# Mutating a nanobody against DivIVA

The target is the cell division protein DivIVA from Alicyclobacillaceae.

Target sequence: MGKKKYFTLAEANALVPRLETMLGQLQGLKRDLQRKYHQLQEIKKAYSEASTLQRDAFFQEEAELEFLMWSANSMLQQILDTGVEVKDIDTGLCDFYAVMGGQEIYLCWKQGEPEITHWHGIYEGFIGRKKFE

Starting nanobody, numbered sequentially rather than by an antibody scheme: QLQLQESGPGLVKPSETLSLTCTVSGGSIKVVGFLWSWIRQPPGKGLEWIGHIYPNGSTKYNPSLKNRVTISVDTSKNQFSLKLSSVTAADTAVYYCARGFGVLDVELSRGQGTLVTVSS

Co-folded model of the target and the binder:
């Protein structure tokens, strides 16, 4: 990870629409990756019995997997370049490093929430998050 | 195609430090999202995860080994390494390095392995 950025609530909320888009794209790439990875594992199990033509198809599937991996990593990097910490890709859990009442905390956002309404201490995570008063 | 090659001494004396290097070719160890692991298989036993490292230097180790394990990365040489201190005969195993993909949390590729024997 690069250096941490401290967010104000306003800065973090300004990113929410962009994060919605980028997380949706990353989740789509992850689903494509999961399917391709499983396909490749099935081909690999048959490999010792395969003809030369099946070995060529295997290499083509590997190239497609590598392209999807590159694409997913590129999208993840774009998200991380905003300074946000992605805690869970599947559910879209993101933390924004901030200061509240003189203490370092995370502003806590889950994909689908229209704005940031929760926070938690550095060591508490999503389950321990609290609403703003 | 990305390839992983283990290198290091095949024989280590008890109480000394086992030291292995994994050289990565056909891809960059600096790419975000990938993690780099050490795994071992003692004779007649299953695979045991030793630990992994991310390109930024963050590590996670098998709790049963963590006091003895150091994994490090050298991005300029496109390599990562394992040091396992205070070895005993129980550390005799085939050692593998591997690349994982964090987005899927899966192993993508593994080296062919190198036998390290701990013996006087």
């Amino acid at each position: 990870m690069g250096k941490k950025k401290y967010f104000t609530l306003a800065e973090a909320n300004a990113l929410v629409p962009r994060l919605e888009t980028m997380l949706g794209q990353l989740q789509g790439l992850k689903r494509d990756l999961q399917r391709k990875y499983h396909q490749l594992q099935e081909i690999k199990k048959a490999y010792s019995e395969a003809s030369t033509l099946q070995r060529d198809a295997f290499f083509q599937e590997e190239a497609e997997l590598e392209f999807l991996m590159w694409s997913a990593n590129s999208m993840l990097q774009q998200i991380l370049d905003t300074g946000v910490e992605v805690k869970d890709i599947d559910t879209g859990l993101c933390d924004f490093y901030a200061v509240m009442g003189g203490q370092e905390i995370y502003l806590c956002w889950k994909q689908g929430e229209p704005e940031i309404t929760h926070w938690h201490g550095i060591y508490e995570g999503f389950i321990g998050r609290k609403k703003f008063e | 195609q990305l390839q992983l090659q283990e290198s290091g001494p095949g024989l280590v004396k008890p109480s000394e430090t086992l030291s292995l290097t994994c050289t990565v070719s056909g891809g960059s160890i600096k790419v975000v999202g990938f993690l780099w692991s050490w795994i071992r298989q003692p004779p007649g036993k299953g695979l045991e995860w030793i630990g992994h490292i991310y390109p930024n230097g963050s590590t996670k180790y098998n709790p049963s080994l963590k006091n003895r394990v150091t994994i490090s990365v050298d991005t300029s040489k496109n390599q990562f390494s394992l040091k396992l201190s205070s070895v005993t005969a129980a550390d005799t195993a085939v050692y593998y390095c591997a690349r994982g993909f964090g987005v899927l949390d899966v192993e993508l590729s593994r080296g062919q392995g190198t036998l390290v024997t701990v013996s006087s």

Every structure and outcome here is a computer prediction, and none comes from an experiment.

1. What does Leu104→Phe do in the binder's CDR3 loop, where the leucine lies against the target's Lys30, Leu33, Gln34 and Tyr37? Computed binding goes down, so the starting design remains the current lead. The variant cannot be placed reliably on the target, but a rigid ring may fit poorly in a space that suits a branched side chain.

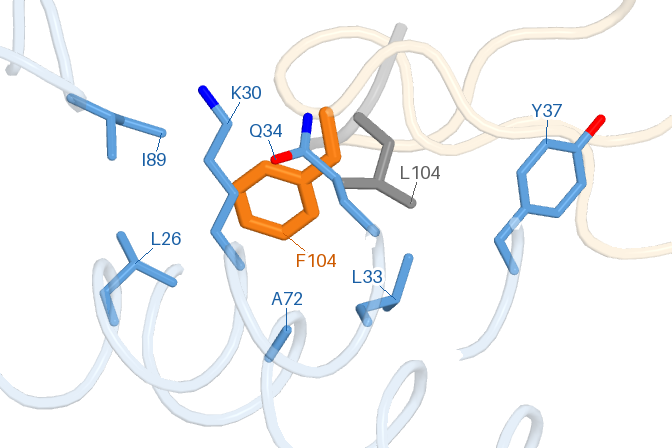
Leu104→Phe is shown with the old side chain in gray, the new one in orange, and target residues including Lys30, Leu33, Gln34 and Tyr37 in blue. These views use one predicted model apiece and draw its polar contacts as dashes; the description keeps to bonds found in a majority of the models.

2. How does Gly33→Asp fare in the binder's CDR1 loop, where the glycine only grazes the target's Asn73? The variant is predicted to bind worse and is set aside. Its position on the target is uncertain. One possibility is that the charged aspartate must shed water at the interface without finding a partner in return.

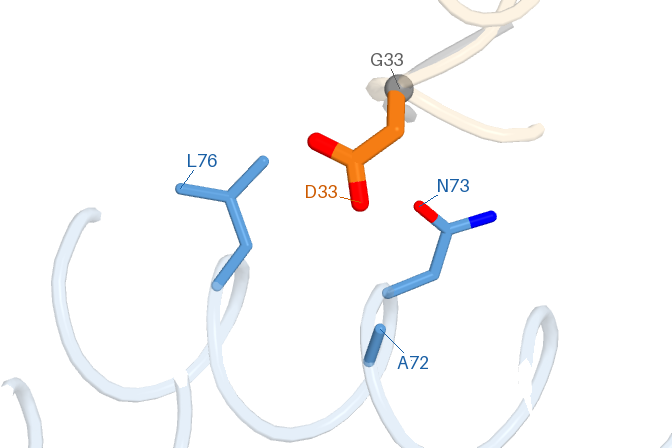
Gly33→Asp is overlaid on the earlier design's pose, near target Ala72, Asn73 and Leu76.

3. The binder's Val103 touches target Lys30 and Ile89 and has a backbone hydrogen bond to that lysine, so what follows from Val103→Ile? This is a predicted gain, and the variant becomes the current lead. Isoleucine still touches both residues and also reaches target Ala72 and Leu76, although the hydrogen bond no longer appears. Its extra carbon probably fills nonpolar space that valine leaves open.

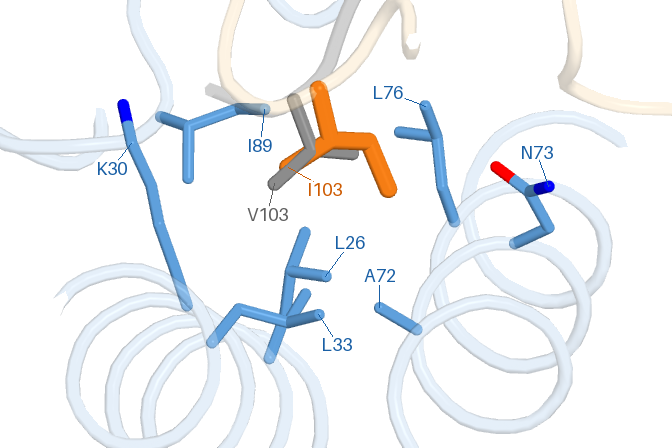
Val103→Ile appears among target Lys30, Ala72, Leu76 and Ile89.

4. Does Val32→Leu matter in CDR1, where the binder's valine has a backbone hydrogen bond to target Asn73? Computed binding is about the same, and the current lead keeps its valine. Leucine retains the bond and adds no steady contact, as might be expected of an interaction made through the main chain.

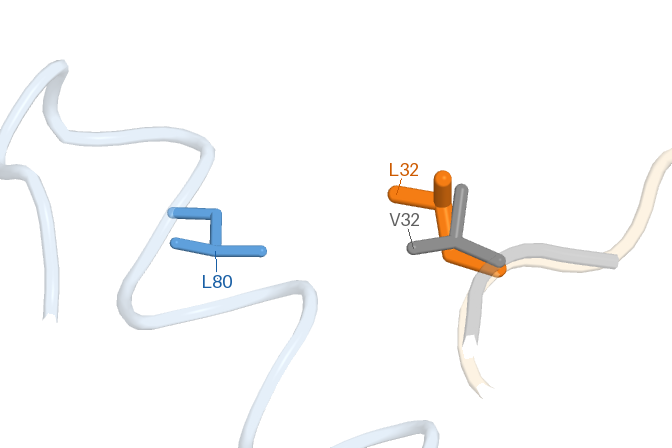
Val32→Leu is shown near target Leu80, with the old binder laid onto the new pose.

5. What happens with Ile103→Tyr, given that the binder's isoleucine nestles among target Lys30, Ala72, Leu76 and Ile89? The predicted loss is large, and isoleucine stays. No dependable arrangement of the complex emerges. A site that accommodates valine and isoleucine may be too tight for a long aromatic side chain with a polar tip.

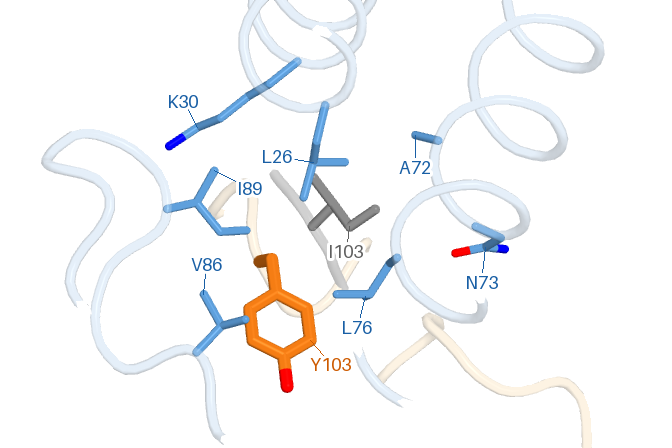
Ile103→Tyr is drawn with target residues including Leu26, Lys30, Leu76 and Ile89.

6. In the current lead, the binder's Leu108 rests on target Tyr37 and Met69; how does Leu108→Phe compare? It is inferior by the score and is not kept. Phenylalanine holds on to target Tyr37 but trades Met69 for Leu65, while the binder's Phe34 picks up target Trp70. The methionine contact may be worth more than these additions, or the ring may simply fit less well.

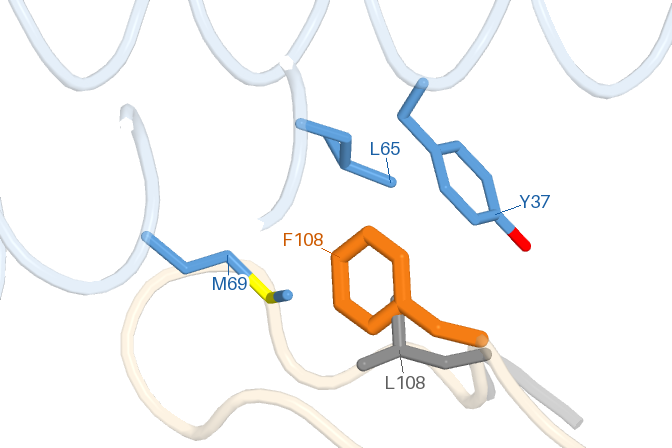
Leu108→Phe sits beside target Tyr37, Leu65 and Met69.

7. What comes of pairing Phe101→Thr with Val106→Ile, when the binder's Phe101 contacts target Leu33, Met69 and Asn73 and its Val106 contacts target Tyr37? Computed binding falls sharply, and neither mutation is carried forward. The variant has no trustworthy modelled position. Removing a broad ring from a mostly nonpolar patch is a plausible cause, but the effects of the two mutations cannot be separated.

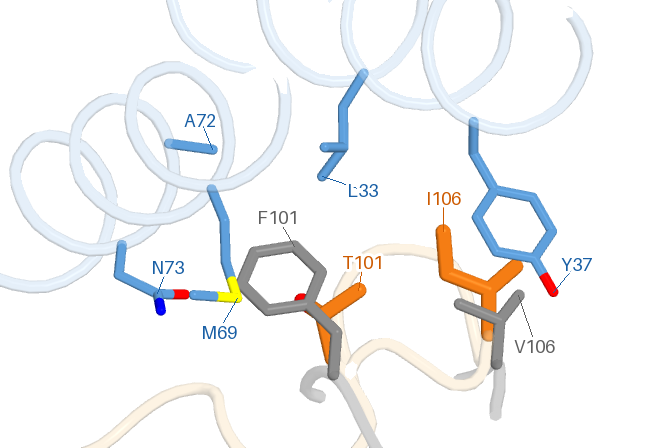
Phe101→Thr and Val106→Ile are shown with target Leu33, Tyr37, Met69 and Asn73.

8. How does the flexible side chain of Leu108→Met serve where the binder's leucine meets target Tyr37 and Met69? The mutation is predicted to be harmful, so leucine remains. Methionine keeps both partners and adds target Leu65, so the contacts alone do not explain the result. Since phenylalanine also falls short here, leucine's compact, branched shape may be what counts.

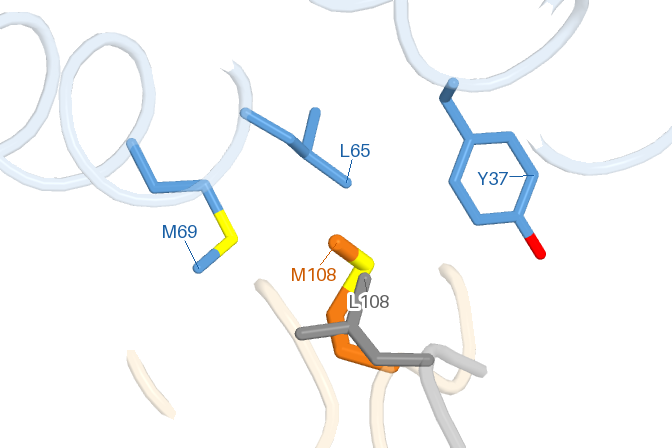
Leu108→Met lies next to target Tyr37, Leu65 and Met69.

9. The binder's Arg99 forms a salt bridge with target Glu66, and its Leu104 touches target Lys30, Leu33 and Gln34; what do Arg99→His and Leu104→Tyr do together? The variant is predicted to bind far worse and is dropped. Its placement is too uncertain to read contacts from. Histidine, shorter and mostly uncharged, would probably give up the salt bridge, and tyrosine may share phenylalanine's difficulty at position 104. Either or both could be responsible.

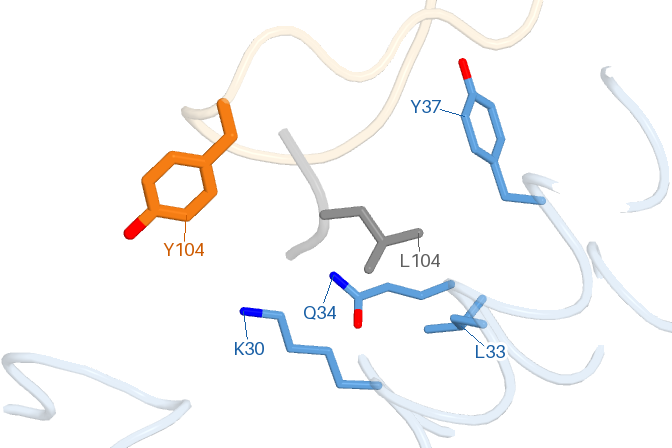
Leu104→Tyr is overlaid on the earlier design's pose, with target Lys30, Leu33, Gln34 and Tyr37.

10. What about Leu104→Val with Glu107→Tyr, replacing the binder leucine that lies on target Lys30, Leu33 and Gln34 and a glutamate with a backbone hydrogen bond to target Tyr37? The pair is far inferior by the score, and the current lead stands. No convincing complex is modelled. Valine may be too short to cover leucine's patch, or tyrosine may disturb the loop; this variant cannot distinguish between them.

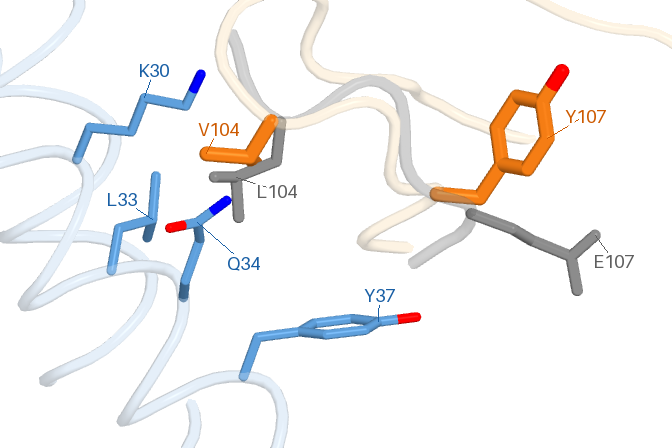
Leu104→Val and Glu107→Tyr appear with target Lys30, Leu33, Gln34 and Tyr37.

11. How do Phe101→Asn and Ile103→Leu fare, when the binder's phenylalanine covers target Leu33, Met69 and Asn73 and its isoleucine meets target Lys30, Ala72, Leu76 and Ile89? They bring a large predicted loss, and both are discarded. Where the variant would sit is unclear. Both variants lacking the binder's Phe101 do badly, which suggests that the ring matters, though each carries a second mutation that could contribute.

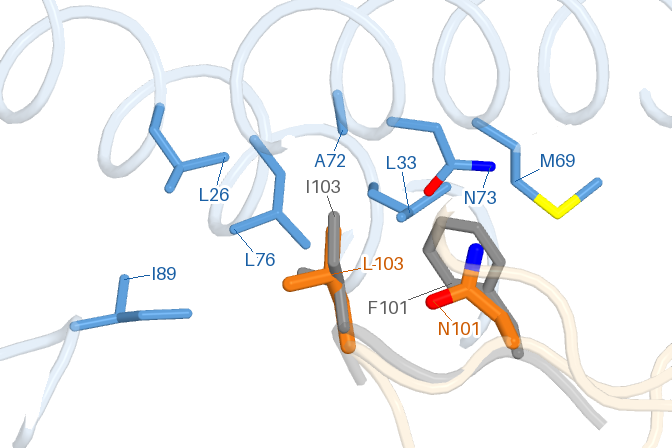
Phe101→Asn and Ile103→Leu are drawn among target Leu33, Met69, Asn73, Leu76 and Ile89.

12. What does Gly33→Ile do at the binder glycine that just brushes target Asn73? Computed binding goes up, and this variant, which also carries Ile103, becomes the current lead. The new side chain lies against target Met69 and Asn73, and the binder's Val32 gains target Leu76. In exchange, binder Phe101 loses target Asn73, and binder Ile103 loses target Ala72 and Leu76. Nonpolar bulk seems to suit this spot in a way that aspartate's charge does not.

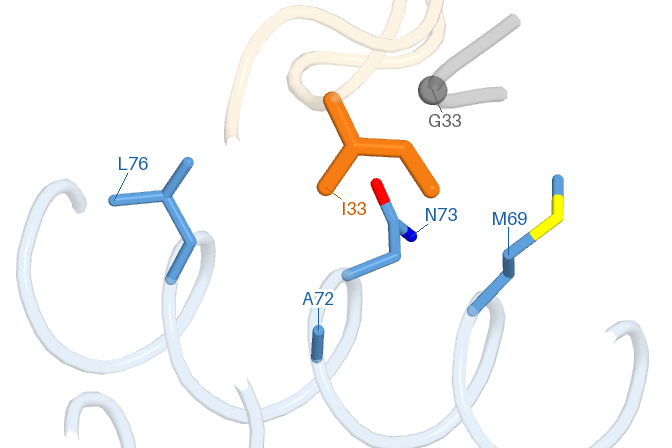
Gly33→Ile is shown beside target Met69, Ala72, Asn73 and Leu76.

13. Does the hydroxyl added by Phe34→Tyr make a difference where the binder's ring leans on target Met69? The mutation is predicted to be harmless but offers no clear advantage, so phenylalanine stays. Tyrosine touches the same methionine, which suggests that the ring does the work and the hydroxyl is merely tolerated.

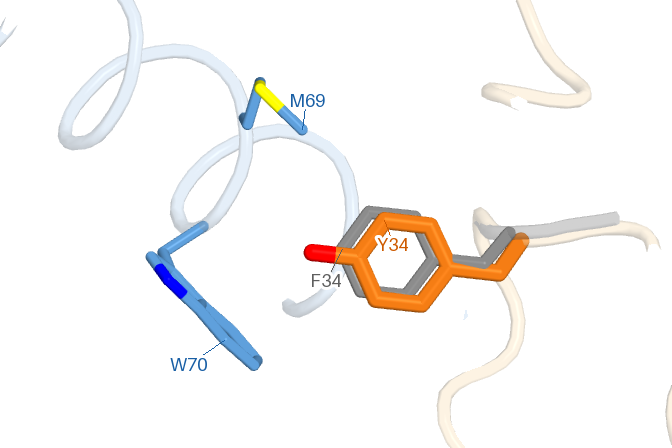
Phe34→Tyr appears next to target Met69 and Trp70.

14. The binder's Val32 now touches target Leu76 and Leu80 besides its backbone hydrogen bond to target Asn73; what is the effect of Val32→Met? The variant is predicted to bind much worse, and valine is retained. The hydrogen bond survives, but both leucine contacts disappear. A long, flexible side chain probably settles less snugly on this surface than a branched one.

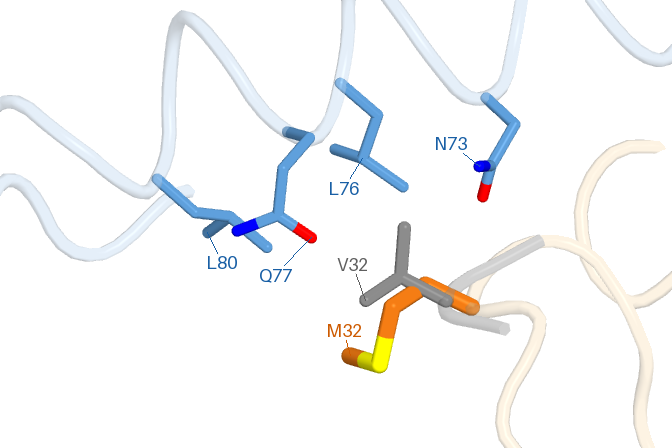
Val32→Met is drawn with target Asn73, Leu76, Gln77 and Leu80.

15. What if Ile33→Asn puts an amide where the binder's isoleucine meets target Met69 and Asn73? Computed binding drops steeply, leaving the current lead in place. The new asparagine forms a hydrogen bond with target Asn73 but loses isoleucine's packing. Binder Ile103 regains target Ala72 and Leu76, while binder Val32 loses that leucine. The hydrogen bond apparently cannot repay the nonpolar contact lost from CDR1.

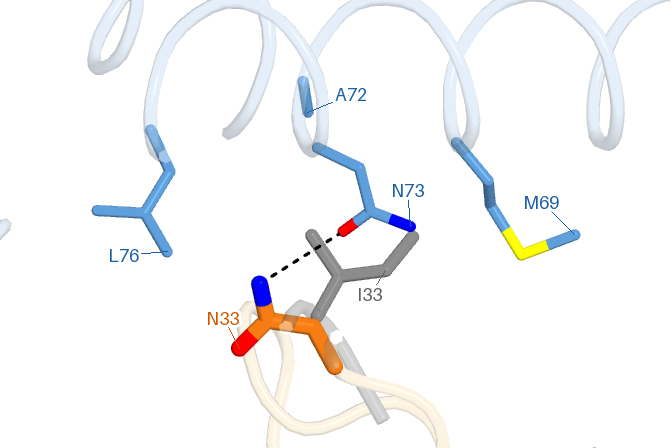
Ile33→Asn sits near target Met69, Ala72, Asn73 and Leu76.

16. How does Leu104→Asn, similar in size but polar, perform where the binder's leucine spans target Lys30, Leu33, Gln34 and Tyr37? It is predicted to be very harmful and is not adopted. No reliable binding geometry is found. Lysine and glutamine have hydrocarbon stems beneath their polar ends, so this patch is probably greasier than its residue names suggest, and a poor home for an amide.

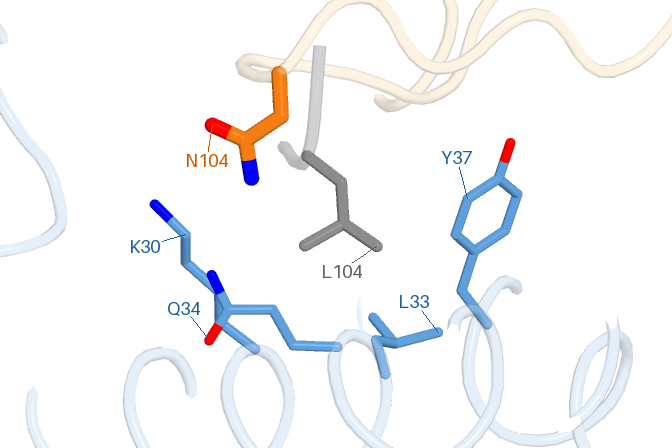
Leu104→Asn is overlaid on the earlier design's pose, beside target Lys30, Leu33, Gln34 and Tyr37.

17. What results from Lys30→Thr with Ile33→Val, when the binder's own Lys30 has no lasting contact with the target and its Ile33 touches target Met69 and Asn73? The variant is superior by the score and becomes the current lead. Binder Thr30 likewise has no steady partner. Binder Val33 gives up target Met69 but stays against Asn73 and gains a backbone hydrogen bond to it, while binder Val32 adds target Gln77. The smaller side chain may let CDR1 settle closer, though neither mutation is tested alone.

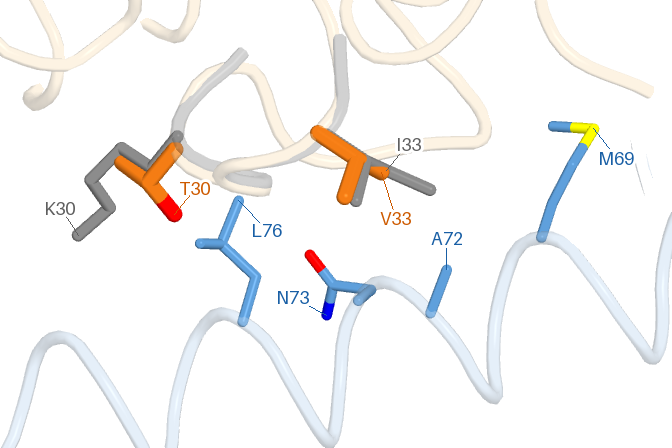
Ile33→Val and Lys30→Thr are shown with target Met69, Ala72, Asn73 and Leu76.

That last variant is the best overall. It differs from the start by Lys30→Thr, Gly33→Val and Val103→Ile and is predicted to bind far better, with moderate confidence in its modelled interface.

Final sequence: QLQLQESGPGLVKPSETLSLTCTVSGGSITVVVFLWSWIRQPPGKGLEWIGHIYPNGSTKYNPSLKNRVTISVDTSKNQFSLKLSSVTAADTAVYYCARGFGILDVELSRGQGTLVTVSS

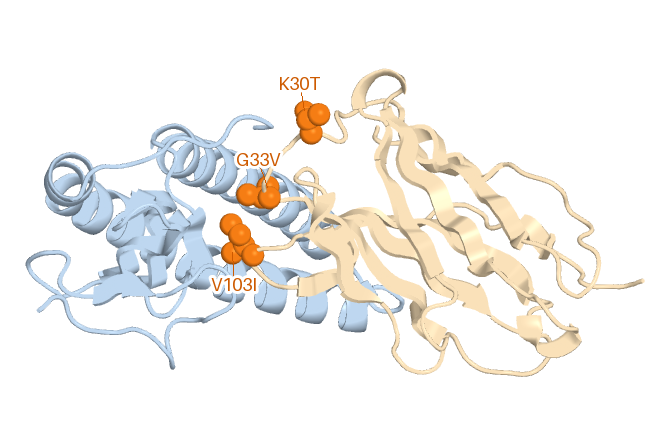
The whole final complex shows the target in pale blue and the binder in pale orange, with side chains that differ from the start as orange spheres.

The predictions favor a binder that lays closely fitted nonpolar side chains on this mostly helical site. In CDR1, binder Val32 covers target Leu76, Gln77 and Leu80, and both it and binder Val33 have backbone hydrogen bonds to target Asn73. Binder position 33 does best with a branched nonpolar residue, and position 34 accepts phenylalanine or tyrosine against target Met69. Binder Val31 and Phe34 also touch target Trp70.

In CDR3, the predictions favor isoleucine at binder position 103 against target Lys30, leucine at 104 across target Lys30, Leu33, Gln34 and Tyr37, and leucine at 108 on target Met69. They also support keeping binder Phe101 on target Leu33 and Met69, and more tentatively binder Arg99, Val106 and Glu107, although all of that evidence comes from paired mutations.

On the binder, the predictions disfavor aspartate or asparagine at 33, asparagine at 104, methionine at 32 or 108, and the aromatic rings tried at 103, 104 and 108. Matching the shape of this surface appears to matter more than adding bulk or polar groups.